The binder covers a mostly helical surface of a glutamyl-tRNA amidotransferase from an unclassified Chloroflexota bacterium, where exposed hydrophobic side chains lie among acidic and basic ones. The structures and binding effects described here come from computer prediction and are best read as informed guesses, not measurements.

The target, possibly one domain of the protein: MSLQDRVQTDIAAAMRAGDGLRRDVLRMVSSAAYNVEKRQGRPLTDDEYLAVLSREVKTRRESVEAFRAGGREDLVAKEETEIAIIGEYLPAALSEDEIAALVREGIAATGASSARDMGKVMGWLAPRTRGRADGKRLSELVVQALASADLAAHDVGTH

The starting 72-residue minibinder: MDRYYEIFSELLEEAYDSLSDDEREYGEKARDAVRDNGSLAFTRALARRFAEYVDPDIARELLEEFEERIRR

The two are predicted to dock like this:
């Protein structure tokens, strides 16, 4: 079964289940794929369909950044929900929990304790995350984890 | 003067008769948010959300026209 066939089947299933959000997101993906198909004048291969899915996720990640910077956490939440739905059709990307676990493991493995150690952690993560995680999100999580580790070390030292 | 607000407003007005009452209300709220926040990234994200809310054929034309006008 092609990716296109799976998406079309899942639109029908979402309709039967009353899952309007999933239906609408998958219809948006299908529309984006159709526009590419029209432009090139032939059916999409699975690899071309995956490129459509990846672009739809990337666009929504950019919107998350913009809406967060604008203080619109309601719009951020909507974008993140749609990213999760589209992500079900991408090859085995690492989940949020899997990324968080790898970040913690990388910090422990490298002995990192502050933002100065960012390069060590990213170097450890690179072969373990290649092609399966958004590099910008990965680096942001590492920065956040190192900042938290630095604060925790400081607090512990104070008694 | 907010260039992105003006562009968004023009496109909303050009499409207005083709929109339902709910779509018009959504578009007007998005336009006002653009005025308040103003960045290109924020405006682009809202234009996409609005376009996805309306009829797909209208949406595609609006987004193409939006991107063309912001390049000026």
């Amino acid at each position: 079964m092609s990716l296109q066939d799976r998406v079309q089947t899942d639109i029908a299933a979402a309709m039967r289940a009353g899952d309007g959000l999933r239906r609408d997101v998958l219809r948006m993906v299908s529309s984006a794929a159709y526009n590419v198909e029209k432009r090139q004048g032939r059916p999409l291969t699975d690899d071309e369909y995956l490129a459509v899915l990846s672009r739809e996720v990337k666009t929504r990640r950019e919107s998350v950044e913009a809406f967060r910077a604008g203080g619109r956490e309601d719009l951020v939440a909507k974008e993140e929900t749609e990213i999760a739905i589209i992500g079900e059709y991408l090859p085995a990307a690492l989940s949020e929990d899997e990324i968080a676990a790898l970040v913690r493991e990388g910090i422990a493995a490298t002995g990192a304790s502050s933002a100065r150690d960012m390069g060590k952690v990213m170097g450890w993560l690179a072969p373990r995350t290649r092609g399966r995680a958004d590099g910008k999100r990965l680096s942001e999580l590492v920065v956040q984890a190192l900042a938290s580790a630095d604060l925790a070390a400081h607090d512990v030292g104070t008694h | 003067m907010d260039r992105y607000y003006e562009i968004f407003s023009e496109l909303l007005e050009e499409a207005y008769d083709s929109l339902s009452d709910d779509e018009r209300e959504y578009g007007e709220k998005a336009r006002d948010a653009v005025r308040d926040n103003g960045s290109l990234a924020f405006t682009r994200a809202l234009a996409r959300r609005f376009a996805e809310y309306v009829d797909p054929d209208i949406a595609r034309e609006l987004l193409e026209e939006f991107e063309e006008r912001i390049r000026r």

The binder meets this surface with its third helix. Each design is made from the best so far, called the reference, and compared with it. Mutations are always in the binder, and the residues given as their contacts belong to the target.

Design 1. What does N37T+A41K+F42M+E52R do? N37 grazes G70, A41 grazes A66, and F42 rests on F67, G70 and R72. E52 touches M28 and pairs with target R60, but lies near the acidic E56 and E82.

Result: Predicted affinity decreases. R52 forms salt bridges with E79 and E82, and K41 meets A66, but T37 and M42 lose G70. The binder shifts and its R48 leaves T59 and S63. These losses may outweigh the new charge pairs.

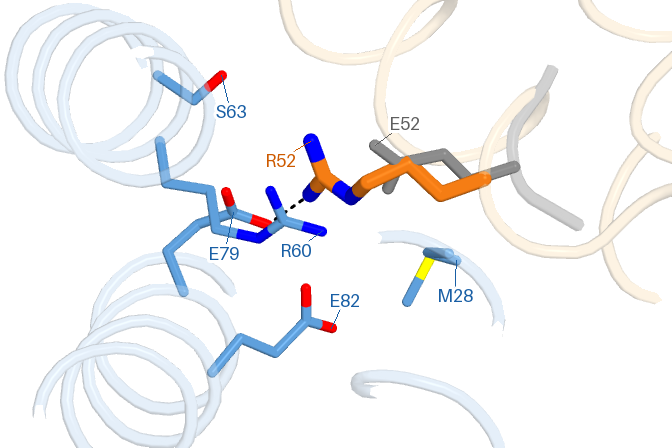
E52R with target M28, R60, E79 and E82; the old side chain is gray, the new one orange and the target's residues blue. Each close-up shows one of several predicted models, with close polar atoms joined by dashes; only those that persist from model to model count as bonds in the text.

Design 2. How does E52R+V54I fare? E52 has the same neighbors as before, and V54 is a loop residue with no lasting target contact.

Result: Predicted affinity increases, making this the reference. R52 bridges to E79 and E82 and lies against M28 and target R60, while binder R48 trades S63 and E79 for a salt bridge with E62. I54 makes no contact, so the likelier cause is that arginine suits the acidic pair, despite sharing target R60's charge.

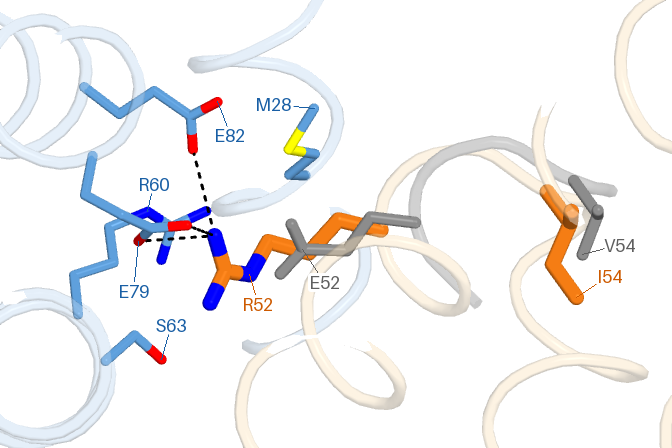
E52R and V54I with target M28, R60, E79 and E82.

Design 3. What follows from R49E+D57R? R49 lies against F67 and K78 and pairs with E79 and E82; D57 has no steady partner.

Result: Predicted affinity decreases sharply. E49 pairs with K78, but loses F67 and E82 and puts a negative charge beside E79. That probably explains the drop, since R57 contacts nothing.

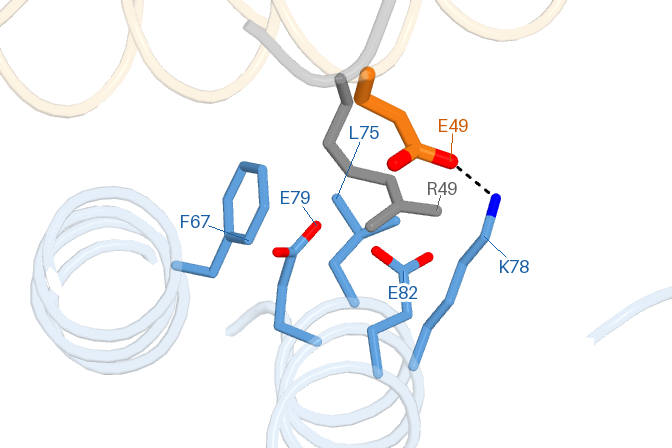
R49E with target F67, K78, E79 and E82.

Design 4. What about A41D+R48A? A41 just reaches A66, while R48 touches T59 and pairs with E62.

Result: The design's predicted affinity decreases. D41 still grazes A66, but A48 is too short to reach the target. The lost salt bridge and packing are the likely cost, though the added acid could contribute.

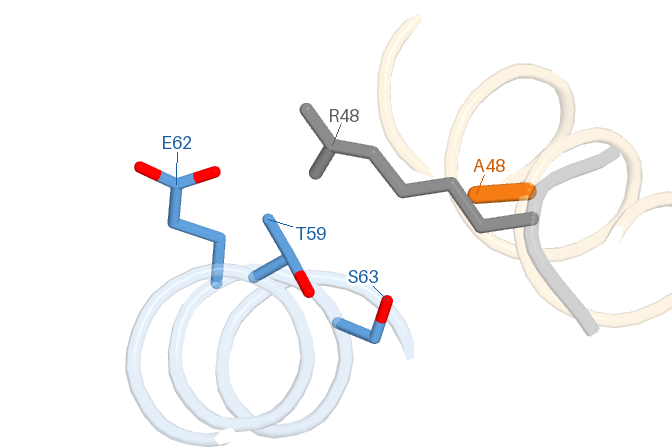
R48A with target T59, E62 and S63.

Design 5. How does E13D+T43V+L46M+E61R compare? Of these residues, only L46 touches the target, at F67.

Result: Predicted affinity increases, and all four mutations pass into the reference. M46 keeps the F67 contact, the other three make none, and binder Y53 now reaches M28. Flexible methionine may fit the ring better, but no mutation can be credited individually.

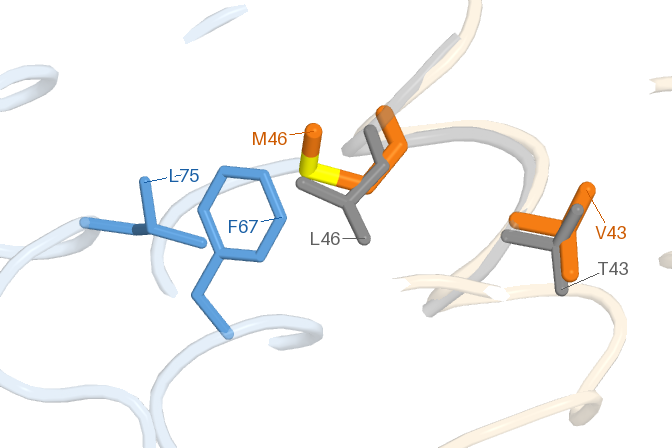
L46M and T43V with target F67 and L75.

Design 6. What happens with A41Y+F42S+M46V+R52K? A41 borders A66, F42 and M46 both press on F67, and R52 pairs with E79 and E82.

Result: There is a large decrease in predicted affinity, and the binder cannot be placed reliably. Shrinking both F42 and M46 plausibly uncovers F67, although the other mutations may share the blame.

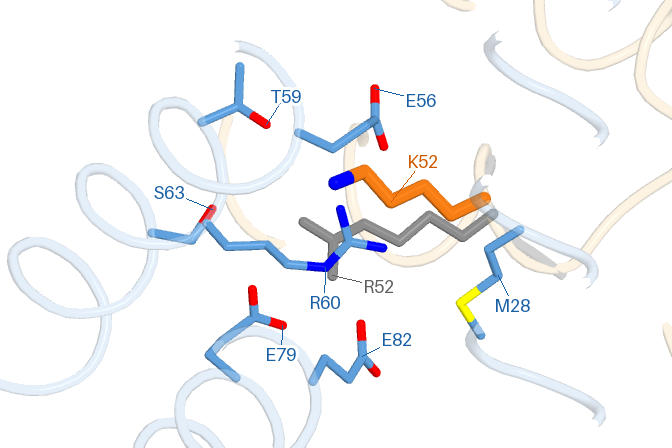
R52K, overlaid on the reference pose, with target M28, R60, E79 and E82.

Design 7. What is the effect of D2S+D36E? Neither aspartate has a steady target contact.

Result: Predicted affinity is essentially unchanged, so the reference stays. The new residues also stay clear of the target, and binder R60 moving away from the like-charged K38 brings no evident benefit.

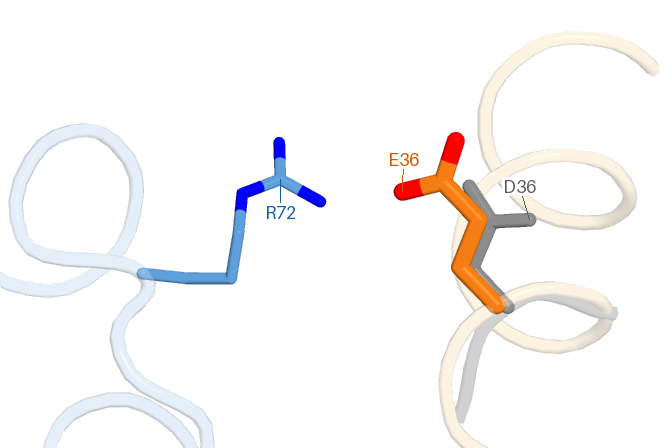
D36E with target R72.

Design 8. Where does A45R+R52M+Y53N+P56I lead? A45 sits against S63 and F67, R52 pairs with the acids, Y53 touches M28, and P56 brushes S31.

Result: Predicted affinity decreases greatly, with no dependable binding pose. Arginine may be too large for alanine's space, and methionine cannot form the salt bridges at 52.

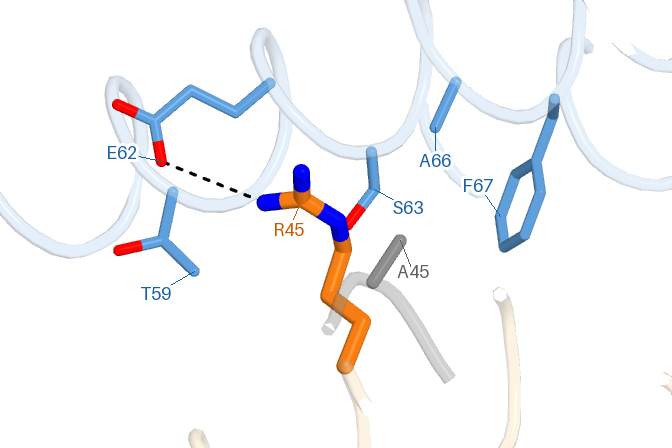
A45R with target S63, A66 and F67.

Design 9. What does A33F+A41E+D57E+R60K do? A33, A41 and D57 lightly touch R72, A66 and K38 respectively, and binder R60 is also near K38.

Result: A steep decrease in predicted affinity follows. F33 reaches F67, L75 and E79, the other new residues have no steady contact, and the binder shifts. The added ring may displace the binder instead of supporting it.

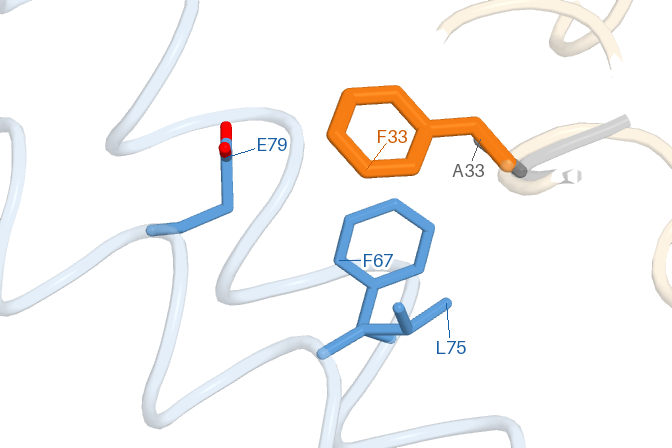
A33F with target F67, L75 and E79, the earlier binder overlaid on the new pose.

Design 10. How does F42L+R52K+D57F+R60M fare? F42 spans F67, G70 and R72, and R52 touches M28 and target R60 while pairing with the acids. Binder D57 and R60 are near K38.

Result: Predicted affinity decreases substantially. M60 finds N35 and F57 finds nothing. K52 keeps the salt bridges but no longer packs against M28 or target R60, L42 retains only F67, and binder Y53 leaves M28. Preserving charge apparently does not make up for lost packing.

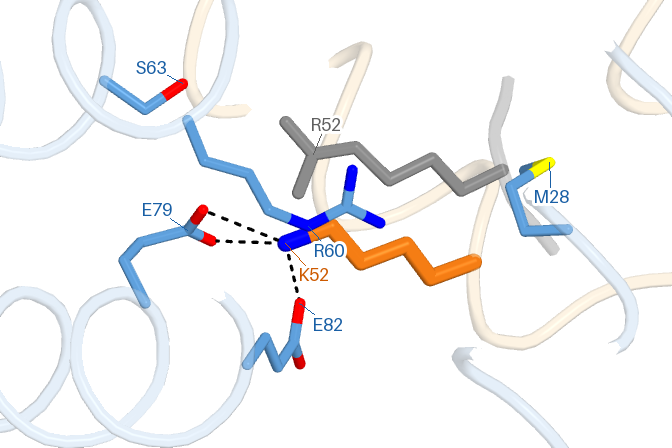
R52K with target M28, R60, E79 and E82.

Design 11. What comes of A41F+R48F+R52Y+P56R? A41 and P56 skim A66 and S31, while R48 pairs with E62 and R52 with E79 and E82.

Result: The predicted affinity decreases heavily, and no trustworthy pose emerges. Neutral rings cannot replace the arginines' salt bridges, and their bulk may be a further obstacle.

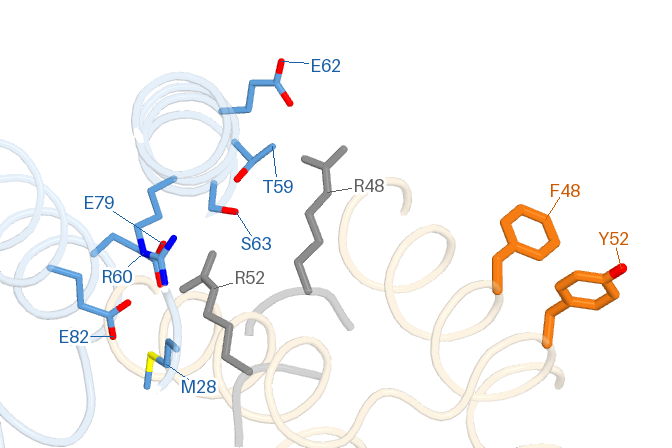
R52Y and R48F, overlaid on the reference pose, with target T59, E62, E79 and E82.

Design 12. What about A45I+Y53I? A45 fits against S63 and F67, and Y53 against M28.

Result: Predicted affinity decreases sharply as the binder adopts a different pose. I45 keeps S63 but loses F67, while I53 touches M28, S31 and A32. A branched side chain at 45 may prevent the helix from seating as before.

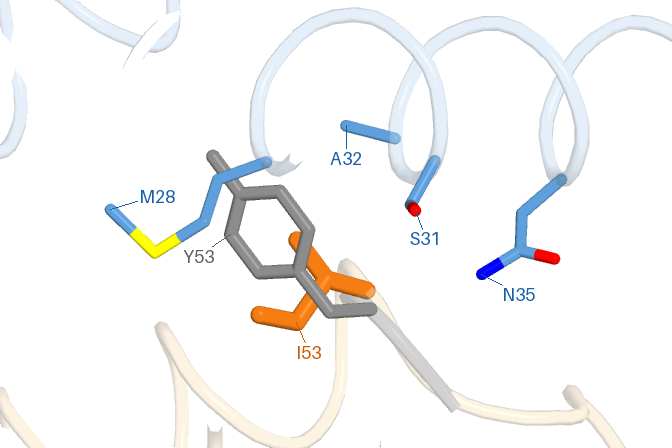
Y53I with target M28, S31 and A32, the earlier binder overlaid on the new pose.

Design 13. How does R49Y+Y53K compare? R49 lies on F67 and K78 and bridges to E79 and E82; Y53 touches M28.

Result: Predicted affinity stays about level, and the reference is kept. Y49 rests on L75 and K78, while K53 has no steady contact. Aromatic packing may offset the lost salt bridges, suggesting that position 49 need not be positive.

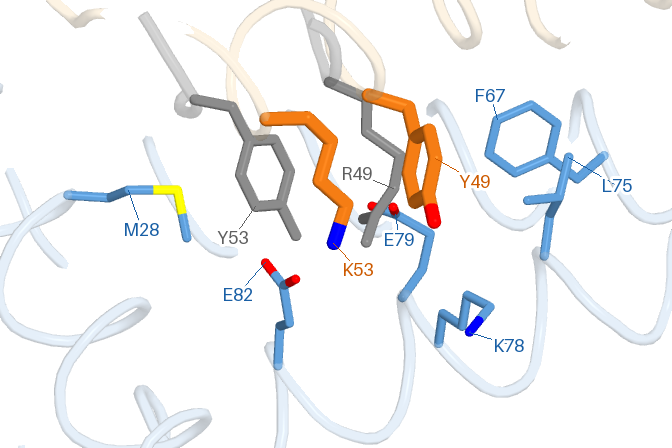
R49Y and Y53K with target M28, L75, K78, E79 and E82.

Design 14. What happens with A33S+R60G? A33 grazes R72, and binder R60 lies near the like-charged K38.

Result: Predicted affinity hardly moves, and neither mutation is retained. S33 hydrogen-bonds to R72, G60 makes no contact, and binder Y53 loses M28. These peripheral changes seem either minor or mutually cancelling.

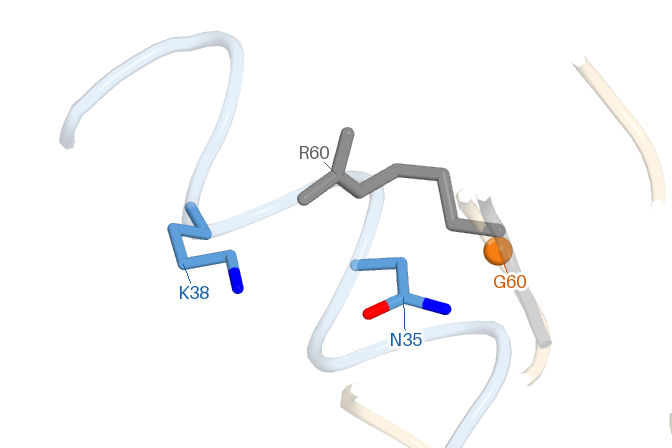
R60G with target N35 and K38.

Design 15. What is the effect of D2S+A59G? Neither residue has a lasting contact with the target.

Result: Predicted affinity increases, and this becomes the reference. Both positions stay off the target, while binder R49 regains packing on E79 and Y53 leaves M28. D2S was part of the neutral design 7, which points tentatively to A59G, but the contacts do not explain the gain.

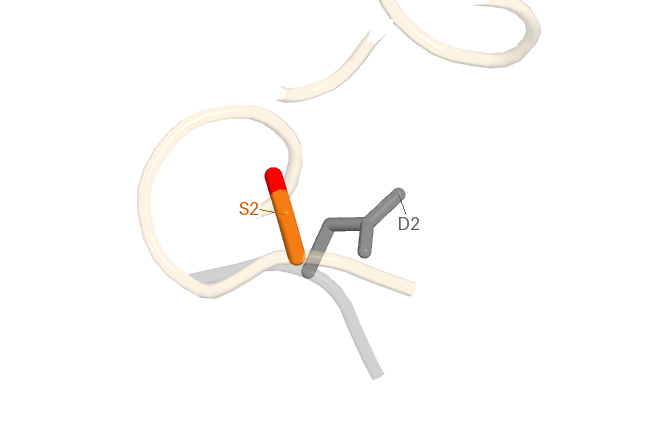
D2S, with no target residue near enough to be drawn.

Design 16. What does A33G+F42W do? A33 just reaches R72, and F42 covers F67, G70 and R72.

Result: Predicted affinity decreases, even though W42 keeps those contacts and adds A66. G33 loses touch with the target. The larger ring may fit less comfortably, or glycine may loosen the binder's second helix.

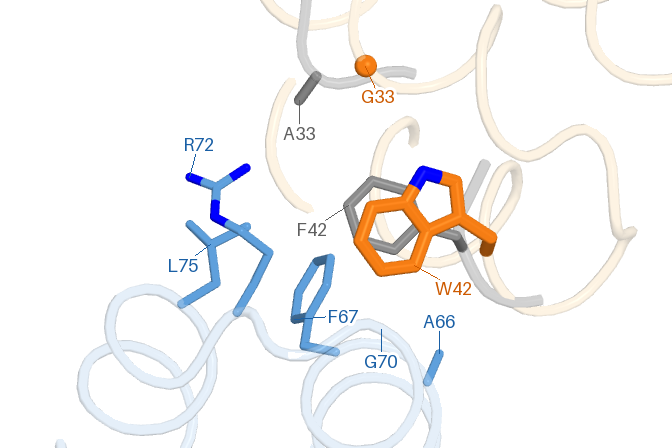
F42W and A33G with target A66, F67, G70 and R72.

Design 17. How does A41Y+A45S+R52A+E64R fare? A41 and E64 brush A66 and R39, A45 sits on S63 and F67, and R52 pairs with the acids.

Result: A large decrease in predicted affinity comes with an uncertain pose. Removing the R52 side chain is a likely cause, though it is not isolated here.

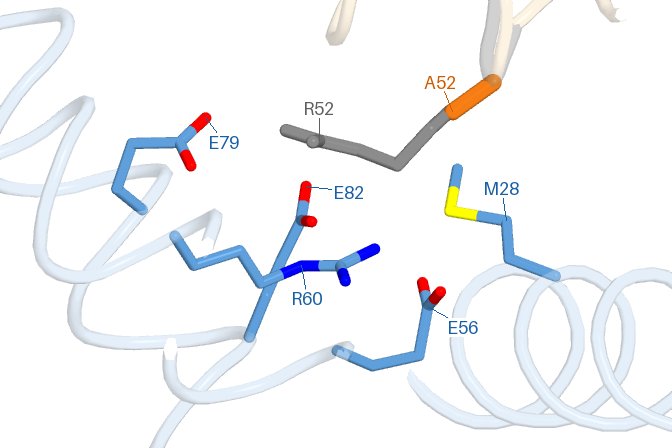
R52A, overlaid on the reference pose, with target M28, R60, E79 and E82.

Design 18. What follows from A41T+F42D+A45W+R52D? A41 borders A66, F42 and A45 both touch F67, and R52 bridges to E79 and E82.

Result: Predicted affinity decreases greatly, and no convincing pose is found. The mutations would put charge against F67, bulk in a tight space and an acid beside acids, any of which could be damaging.

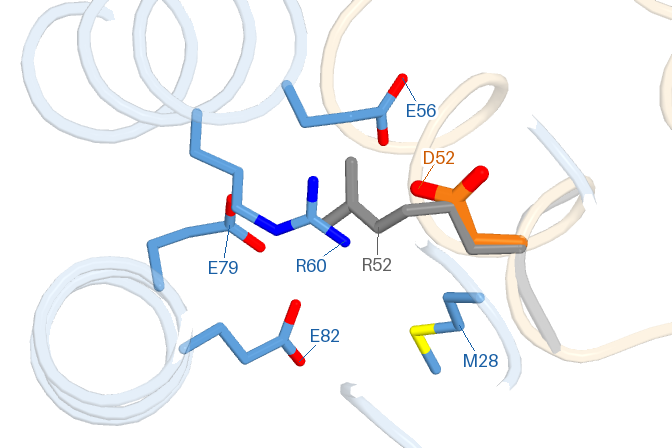
R52D, overlaid on the reference pose, with target R60, E79 and E82.

Design 19. What comes of F42Q+R48M+R49K+E64Q? F42 and R49 both touch F67, R48 pairs with E62, R49 pairs with E79 and E82, and E64 grazes R39.

Result: Predicted affinity decreases steeply and the binder shifts. Q42 touches F67 and hydrogen-bonds to the backbone of A66, M48 keeps only T59, and Q64 contacts nothing. K49 holds its salt bridges but, like binder M46, leaves F67. New contacts with M28, S31 and R72 apparently cannot repay the losses at F67 and E62.

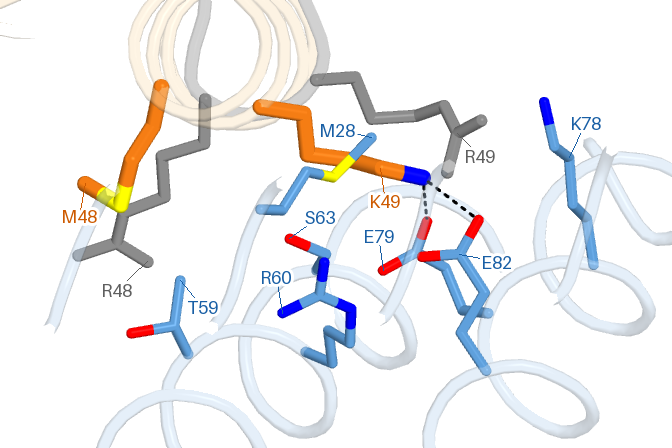
R49K and R48M with target M28, T59, K78, E79 and E82.

The best overall is design 15, which carries D2S+E13D+T43V+L46M+E52R+V54I+A59G+E61R. It has a confidently modelled interface and a far higher predicted affinity than the start.

Its sequence: MSRYYEIFSELLDEAYDSLSDDEREYGEKARDAVRDNGSLAFVRAMARRFARYIDPDIGRRLLEEFEERIRR

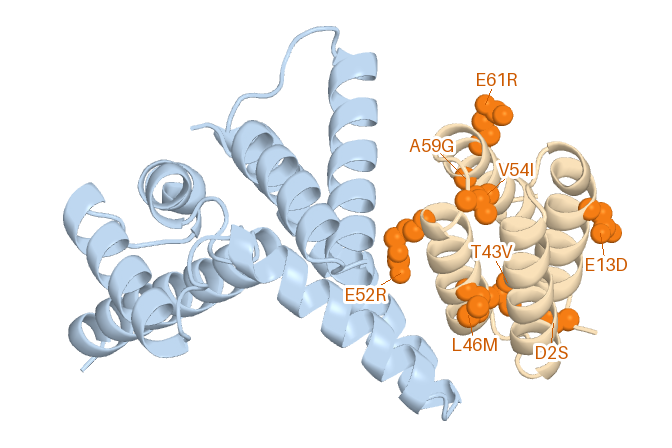
The whole final complex, with the target pale blue, the binder pale orange and side chains that differ from the start as orange spheres.

For this target, the predictions favor a helix that surrounds F67 with hydrophobic side chains and offers positive charge to the nearby acids. On the binder, that means phenylalanine at 42, a small alanine at 45, and methionine or perhaps leucine at 46. Arginine is favored at 48, facing target E62, and at 52, where it reaches E79 and E82 while packing on M28. Position 49 suits arginine but appears to tolerate tyrosine. At the edge, binder P56 meets S31 and D57 pairs with K38, while binder Y53 and R60 seem less important.

The predictions argue against acids at 49 or 52, bulk at 45, replacing F42 and giving up the arginines at 48 and 52. Extra contacts do not reliably raise predicted affinity, especially when the binder moves to make them. Every design combines mutations, so these preferences remain inferences.